Client: The target is the putative BTB/POZ domain-containing protein At2g40440, from Brassicaceae.

Target sequence: MATETNKELFVGGFAKILKEQRQVDVRLKAGDSGDEGASTSAHKLVLSARSEVFKKMLESDEIKASAQLETITLCEMKHEELEAFIEFIYSDGSMLSAKEKQHVRSLYIAGDKYEIPHLRDLCRIELISSLKSSNALDILELAQIPFDKALHDSAFFFFFFFFFG

Starting binder: MKKNLTKEEKKFRRFTIRKIKEIKKLIDAIDEELKDESLSKKDRRRARLLRSVYLESIDFIYDFMEIYLPDNN

Folding the sequences together gives this model.
Amino acid sequence: MATETNKELFVGGFAKILKEQRQVDVRLKAGDSGDEGASTSAHKLVLSARSEVFKKMLESDEIKASAQLETITLCEMKHEELEAFIEFIYSDGSMLSAKEKQHVRSLYIAGDKYEIPHLRDLCRIELISSLKSSNALDILELAQIPFDKALHDSAFFFFFFFFFG
Amino acid sequence: MKKNLTKEEKKFRRFTIRKIKEIKKLIDAIDEELKDESLSKKDRRRARLLRSVYLESIDFIYDFMEIYLPDNN
Repeated sequence: MATETNKELFVGGFAKILKEQRQVDVRLKAGDSGDEGASTSAHKLVLSARSEVFKKMLESDEIKASAQLETITLCEMKHEELEAFIEFIYSDGSMLSAKEKQHVRSLYIAGDKYEIPHLRDLCRIELISSLKSSNALDILELAQIPFDKALHDSAFFFFFFFFFG
Repeated sequence: MKKNLTKEEKKFRRFTIRKIKEIKKLIDAIDEELKDESLSKKDRRRARLLRSVYLESIDFIYDFMEIYLPDNN
């Protein structure tokens, strides 16, 4: 009990730091937010540790004034999707939360765009487990660019056996 | 290698051939839809995806028939 509680505190430490908003040094905005829209502050070190794309993006901005809190707009994301994405980045990465599963398609795309292969892998597993007749073609389309053979084959055979079985 | 199909295998082979014909009709309908120049980019992309899925289905059915339901004569 105490050992498991201490393990839980250890695993949850990054999520706690995000919630407390201490020592944040970057601001993230969704594409559907205006100038006054909600933003989420985060830590450049954490983003860079999870994503080579963020690592390069945040290092290339050293020319701008470092005294000002830098803002990055993720134009392809809605606010709720951005919240789920940041939640995952600060998680232990063992599984997708319920909130993250609700946005699994957006997170799958983000895992590719921001070079977070583990996120893409977890999202692939969830997409496969969620296959049904109403979404199989949507998931097939998602698997095309870039081509994801595992996701494609799973969605194809689901479609095939549902409509011909 | 099988030389002759059983009655049940012949029945299943006919079923699969009928399914191929149904899929070919769906492909023909998609090809007519794709001739419509007013079709949106999104709808055109979706139609092409579905067409490719139907072609892949036909290829899979033919591969299955070649292995398990061969026409020996």

Consultant: All structures and binding changes here are computed, not measured.

Client: Would I23W, R46K, E56F and S57T in the binder help or hurt the interaction?

Consultant: Hurt, badly, by prediction. Binder I23 touches target F164, R46 forms salt bridges with D138 and E141, E56 hydrogen-bonds to H152, and S57 meets F160; throughout, residues above 100 are the target's. The variant has no reliable placement, so no single substitution can be blamed.

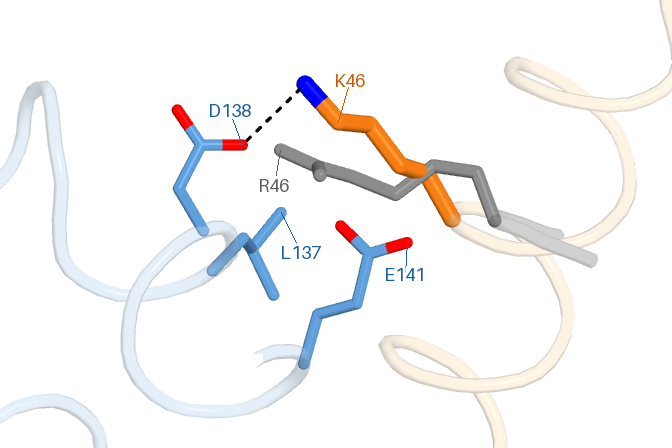
R46K near target L137, D138 and E141, with the old side chain gray, the new orange and the target blue. Each close-up shows one of several predicted models, with close polar atoms joined by dashes; only those that persist from model to model count as bonds in the text.

Client: Is the R46N, Y54V candidate worse at binding than the incumbent, our best so far?

Consultant: Yes, predicted far worse, with no dependable pose. Asparagine lacks R46's charge and reach toward the acidic pair, and valine lacks the ring that Y54 rests against F159. Either loss could matter.

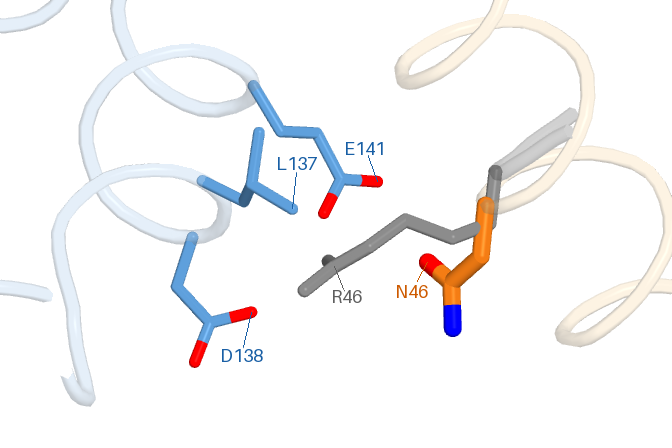
R46N beside target L137, D138 and E141.

Client: After F15M, I23V, E56D and F60Y, how well does it bind?

Consultant: Probably less well than before. Position 15 stays off the target, Y60 keeps F157 and F160, and V23 and K19 add contact with F163. The shorter D56 still touches F156 but loses the H152 hydrogen bond, a plausible cost.

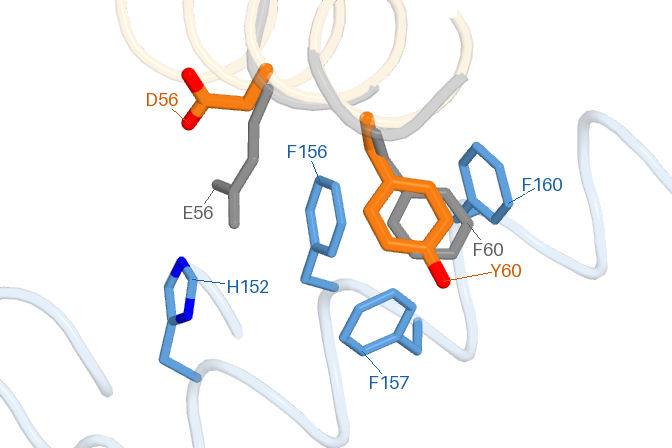
F60Y and E56D with target H152, F156, F157 and F160.

Client: Would I23V, L50K, E56N and S57A help or hurt?

Consultant: They are predicted to hurt greatly, leaving the binder's position uncertain. L50 lies against L137 and F159, greasy surroundings that should suit lysine poorly, though the other substitutions may contribute.

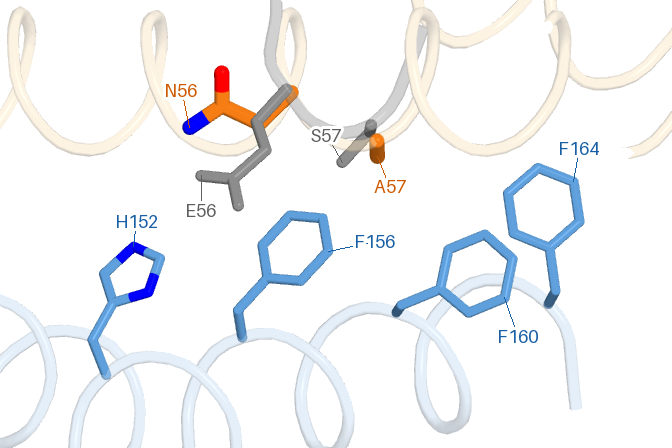
S57A and E56N near target H152, F156, F160 and F164.

Client: Does F15I with E56D bind worse than the incumbent?

Consultant: Yes, far worse in the model, without a trustworthy pose. F15 makes no lasting target contact, so suspicion falls on shortening E56. Yet the earlier D56 candidate kept its pose, so that is an incomplete explanation.

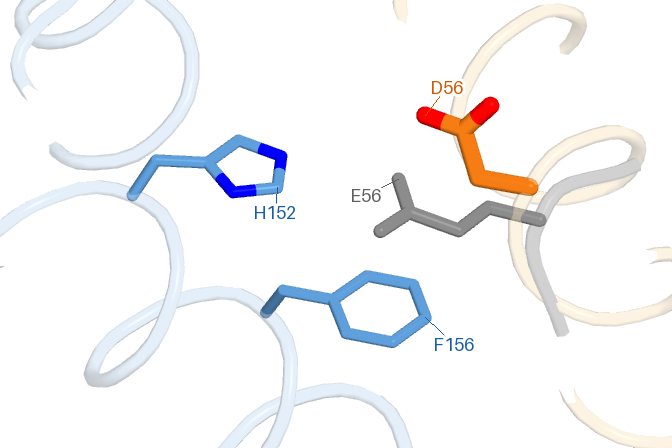
E56D beside target H152 and F156.

Client: How does binding fare after K42R and E66A?

Consultant: Probably better than before. Neither position holds a steady target contact, old or new. Elsewhere, L26 and S57 gain F164, and F60 gains F156, so the effect may be indirect. Both substitutions carry forward into the new incumbent.

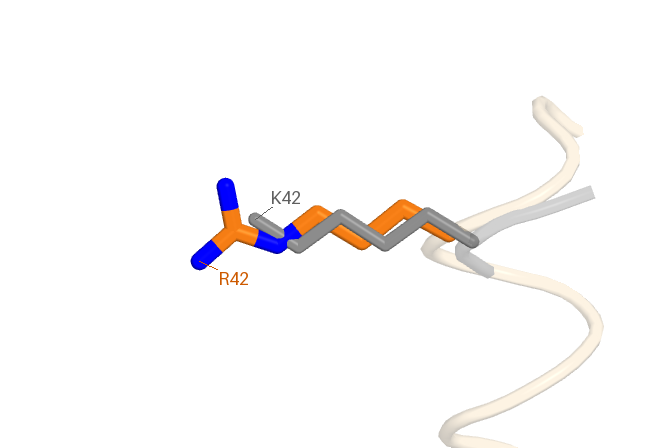
K42R, with no target residue close enough to draw.

Client: Do V53Y and S57N help or hurt?

Consultant: The prediction is that they hurt severely, with no credible pose. V53 sits among L140, F156 and F159, and S57 against F160 and F164. Larger side chains may crowd these close contacts.

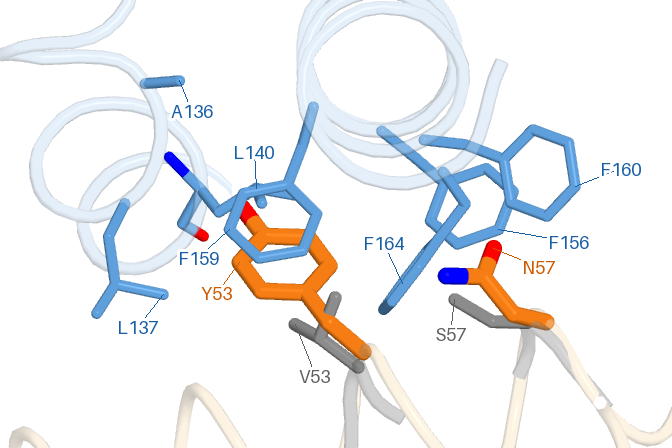
V53Y and S57N laid onto the earlier pose, near target L140, F156, F159, F160 and F164.

Client: Is a candidate with R45K, R46L, E56Q and F60D worse than the incumbent?

Consultant: Yes, computed to be much worse, and it cannot be placed reliably. Lysine keeps the charge R45 offers E141, but leucine cannot make R46's salt bridges. Glutamine neutralizes E56, while aspartate puts charge where F60 meets F156, F157 and F160, probably an expensive exchange.

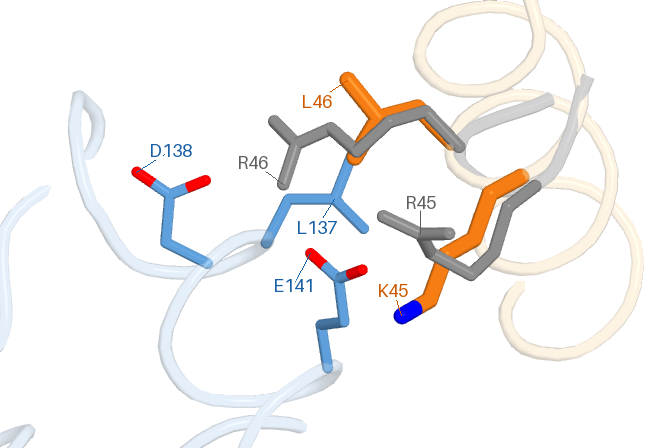
R46L and R45K laid onto the earlier pose, beside target L137, D138 and E141.

Client: After T16E, R18Q, R48K and I67E, how well does it bind?

Consultant: Probably far better than before. None of these positions steadily touches the target, before or after, though K19 gains a hydrogen bond to the F164 backbone. The binder becomes less positive, but the contacts hardly explain so large a gain. All four join the incumbent.

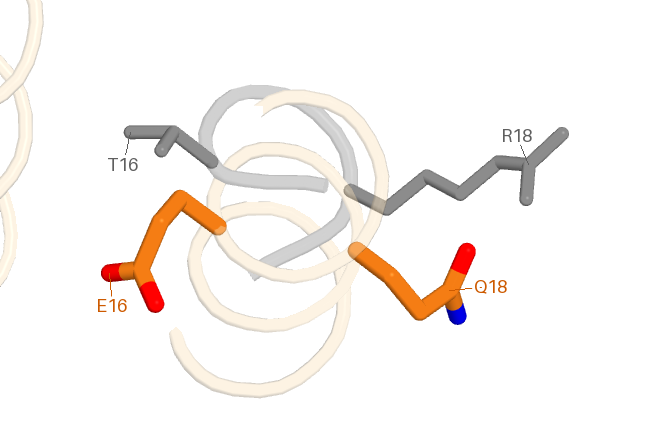
T16E and R18Q, with no target residue near enough to show.

Client: Would L49Q and E56K help or hurt?

Consultant: Hurt considerably, the model says, and no convincing pose emerges. Glutamine makes L49's contact with L137, E141 and Q144 more polar. Lysine removes E56's like-charge clash with nearby D153, but also the carboxylate that bonds to H152.

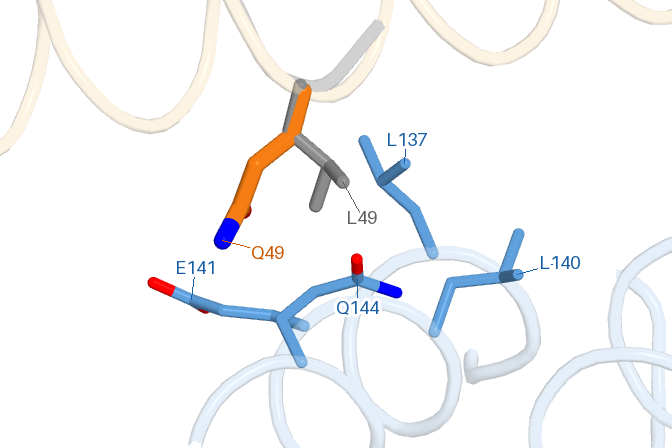
L49Q laid onto the earlier pose, among target L137, L140, E141 and Q144.

Client: Is the L50V, E56L variant the weaker binder?

Consultant: Yes, it is predicted to be weaker. The shorter V50 keeps L137 but loses F159; L56 keeps F156 but cannot hydrogen-bond to H152. L49 also loses L137, and S57 loses F156. A new salt bridge from R42 to E141 apparently fails to compensate.

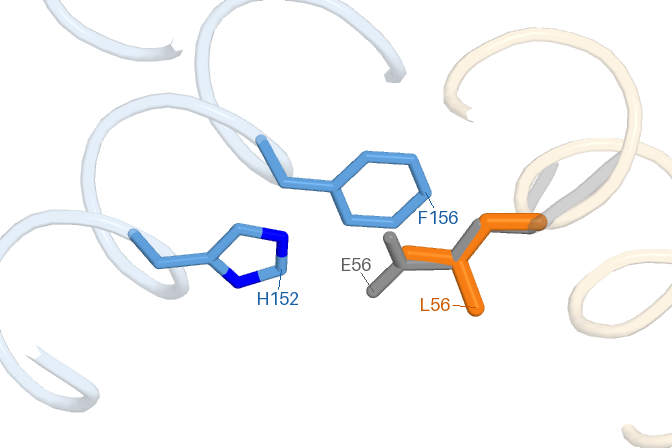
E56L next to target H152 and F156.

Client: How well does it bind with L49A and V53A?

Consultant: Probably far less well. Position 49 loses Q144, position 53 loses L140 and F156 while keeping F159, and R46's salt bridge to E141 goes too. Alanines seem too small to fill this stretch of the interface.

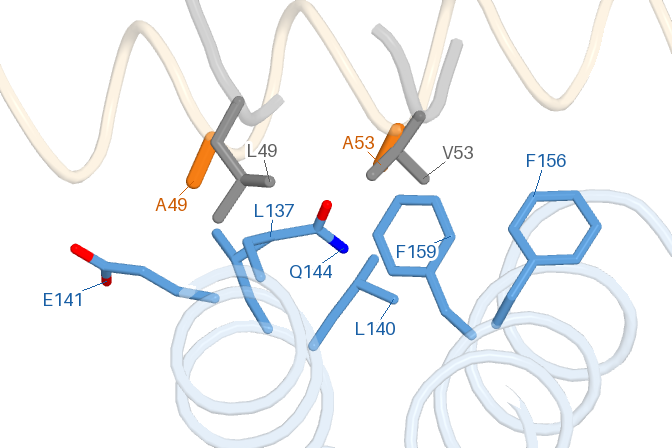
V53A and L49A with target L137, L140, E141, Q144, F156 and F159.

Client: Would V53M, Y54I, S57F and F60V help or hurt?

Consultant: They are expected to hurt heavily, with the pose unresolved. These positions cover the target's phenylalanines, from F156 to F164. The replacements are all hydrophobic, but they enlarge small residues and remove rings, suggesting that shape matters as well as greasiness.

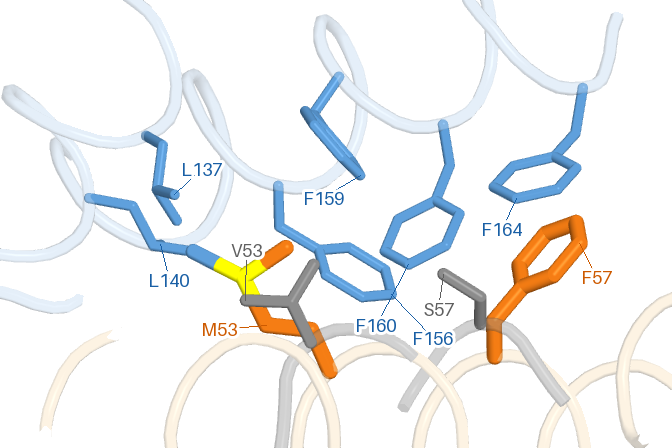
V53M and S57F near target L137, L140, F156, F159, F160 and F164.

Client: Is the K19I, I23P, R46K, L50K candidate worse than the incumbent?

Consultant: Yes, far worse by prediction, with no settled placement. Isoleucine cannot make K19's side-chain hydrogen bond to F164, proline may disrupt the first helix, and lysine again brings charge toward L137 and F159. Their separate costs are unknown.

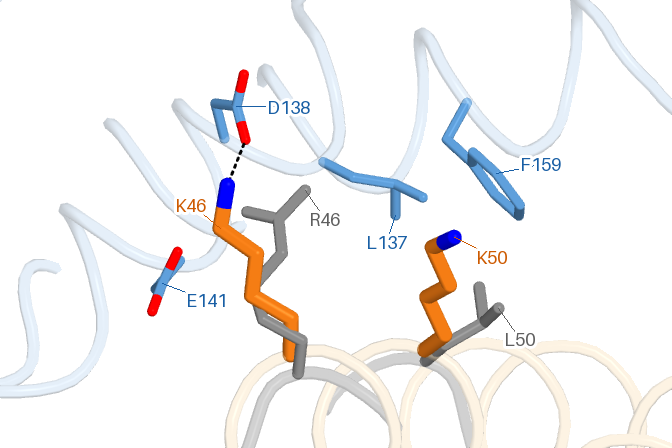
R46K and L50K beside target L137, D138, E141 and F159.

Client: Where does binding stand after R45K, R46V, E56T and F60L?

Consultant: Probably far below the incumbent's, and the pose is unreliable. Valine cannot pair with D138 or E141, threonine may fall short of H152, and leucine lacks the flat ring F60 presents to F157, F160 and F161.

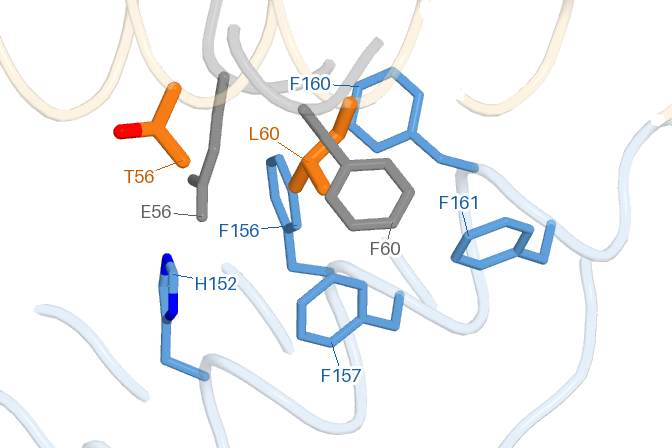
F60L and E56T with target H152, F156, F157, F160 and F161.

Client: Do Y54I and E56F help or hurt?

Consultant: They hurt sharply in the prediction, which yields no firm pose. Y54's ring against F159 and F164 is gone. Phenylalanine at 56 could suit F156 in principle, but gives up the H152 hydrogen bond.

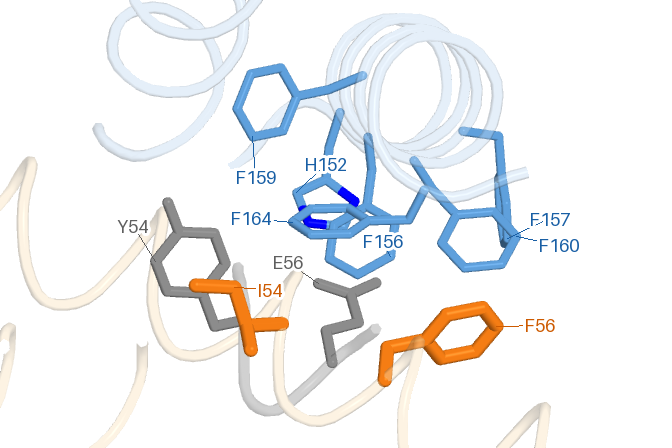
E56F and Y54I near target H152, F156, F157, F159, F160 and F164.

Client: Is the L49F, I61V candidate worse than the incumbent?

Consultant: No, they are predicted to be comparable. F49 keeps leucine's contacts and adds L140, while V61 still touches F160. Both sites seem to tolerate these hydrophobic swaps, but the incumbent stays.

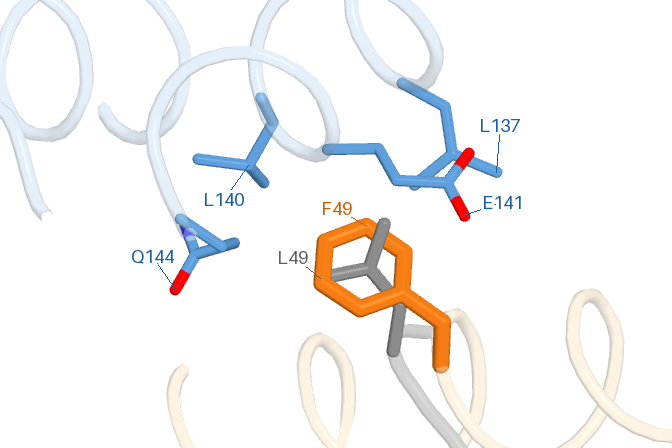
L49F among target L137, L140, E141 and Q144.

Client: Which design is best overall?

Consultant: The one carrying T16E, R18Q, K42R, R48K, E66A and I67E. It is predicted to bind far better than the start, with a confidently modelled interface.

Final sequence: MKKNLTKEEKKFRRFEIQKIKEIKKLIDAIDEELKDESLSKRDRRRAKLLRSVYLESIDFIYDFMAEYLPDNN

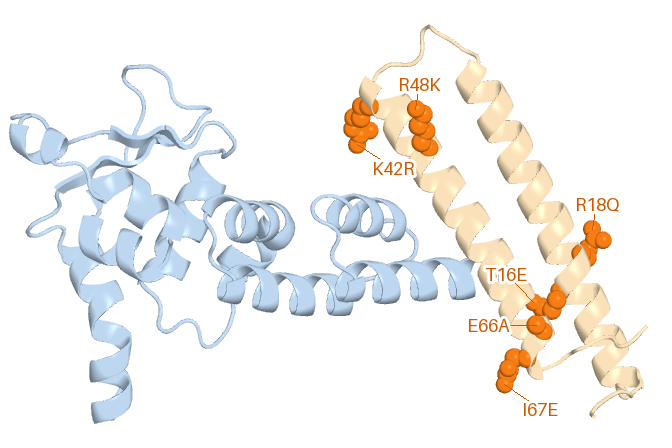
The final complex, target pale blue and binder pale orange, with side chains that differ from the start as orange spheres.

Client: What does this target want from a binder?

Consultant: The predictions favor a second helix fitted to the target's phenylalanine-rich surface: hydrophobic L49, L50 and I61, compact V53 and S57, and aromatic Y54 and F60. They favor arginines at 45 and 46 facing the acidic patch of D138 and E141, and glutamate at 56 reaching H152. From the first helix, I23 and L26 cover F164 while K19 bonds to its backbone.

The gains come from positions outside these contacts, and substitutions always come in groups, so individual roles remain inferences. The predictions argue against putting charge at 50 or 60, enlarging 53 and 57, trimming 49 and 53 to alanine, or replacing R46 or E56.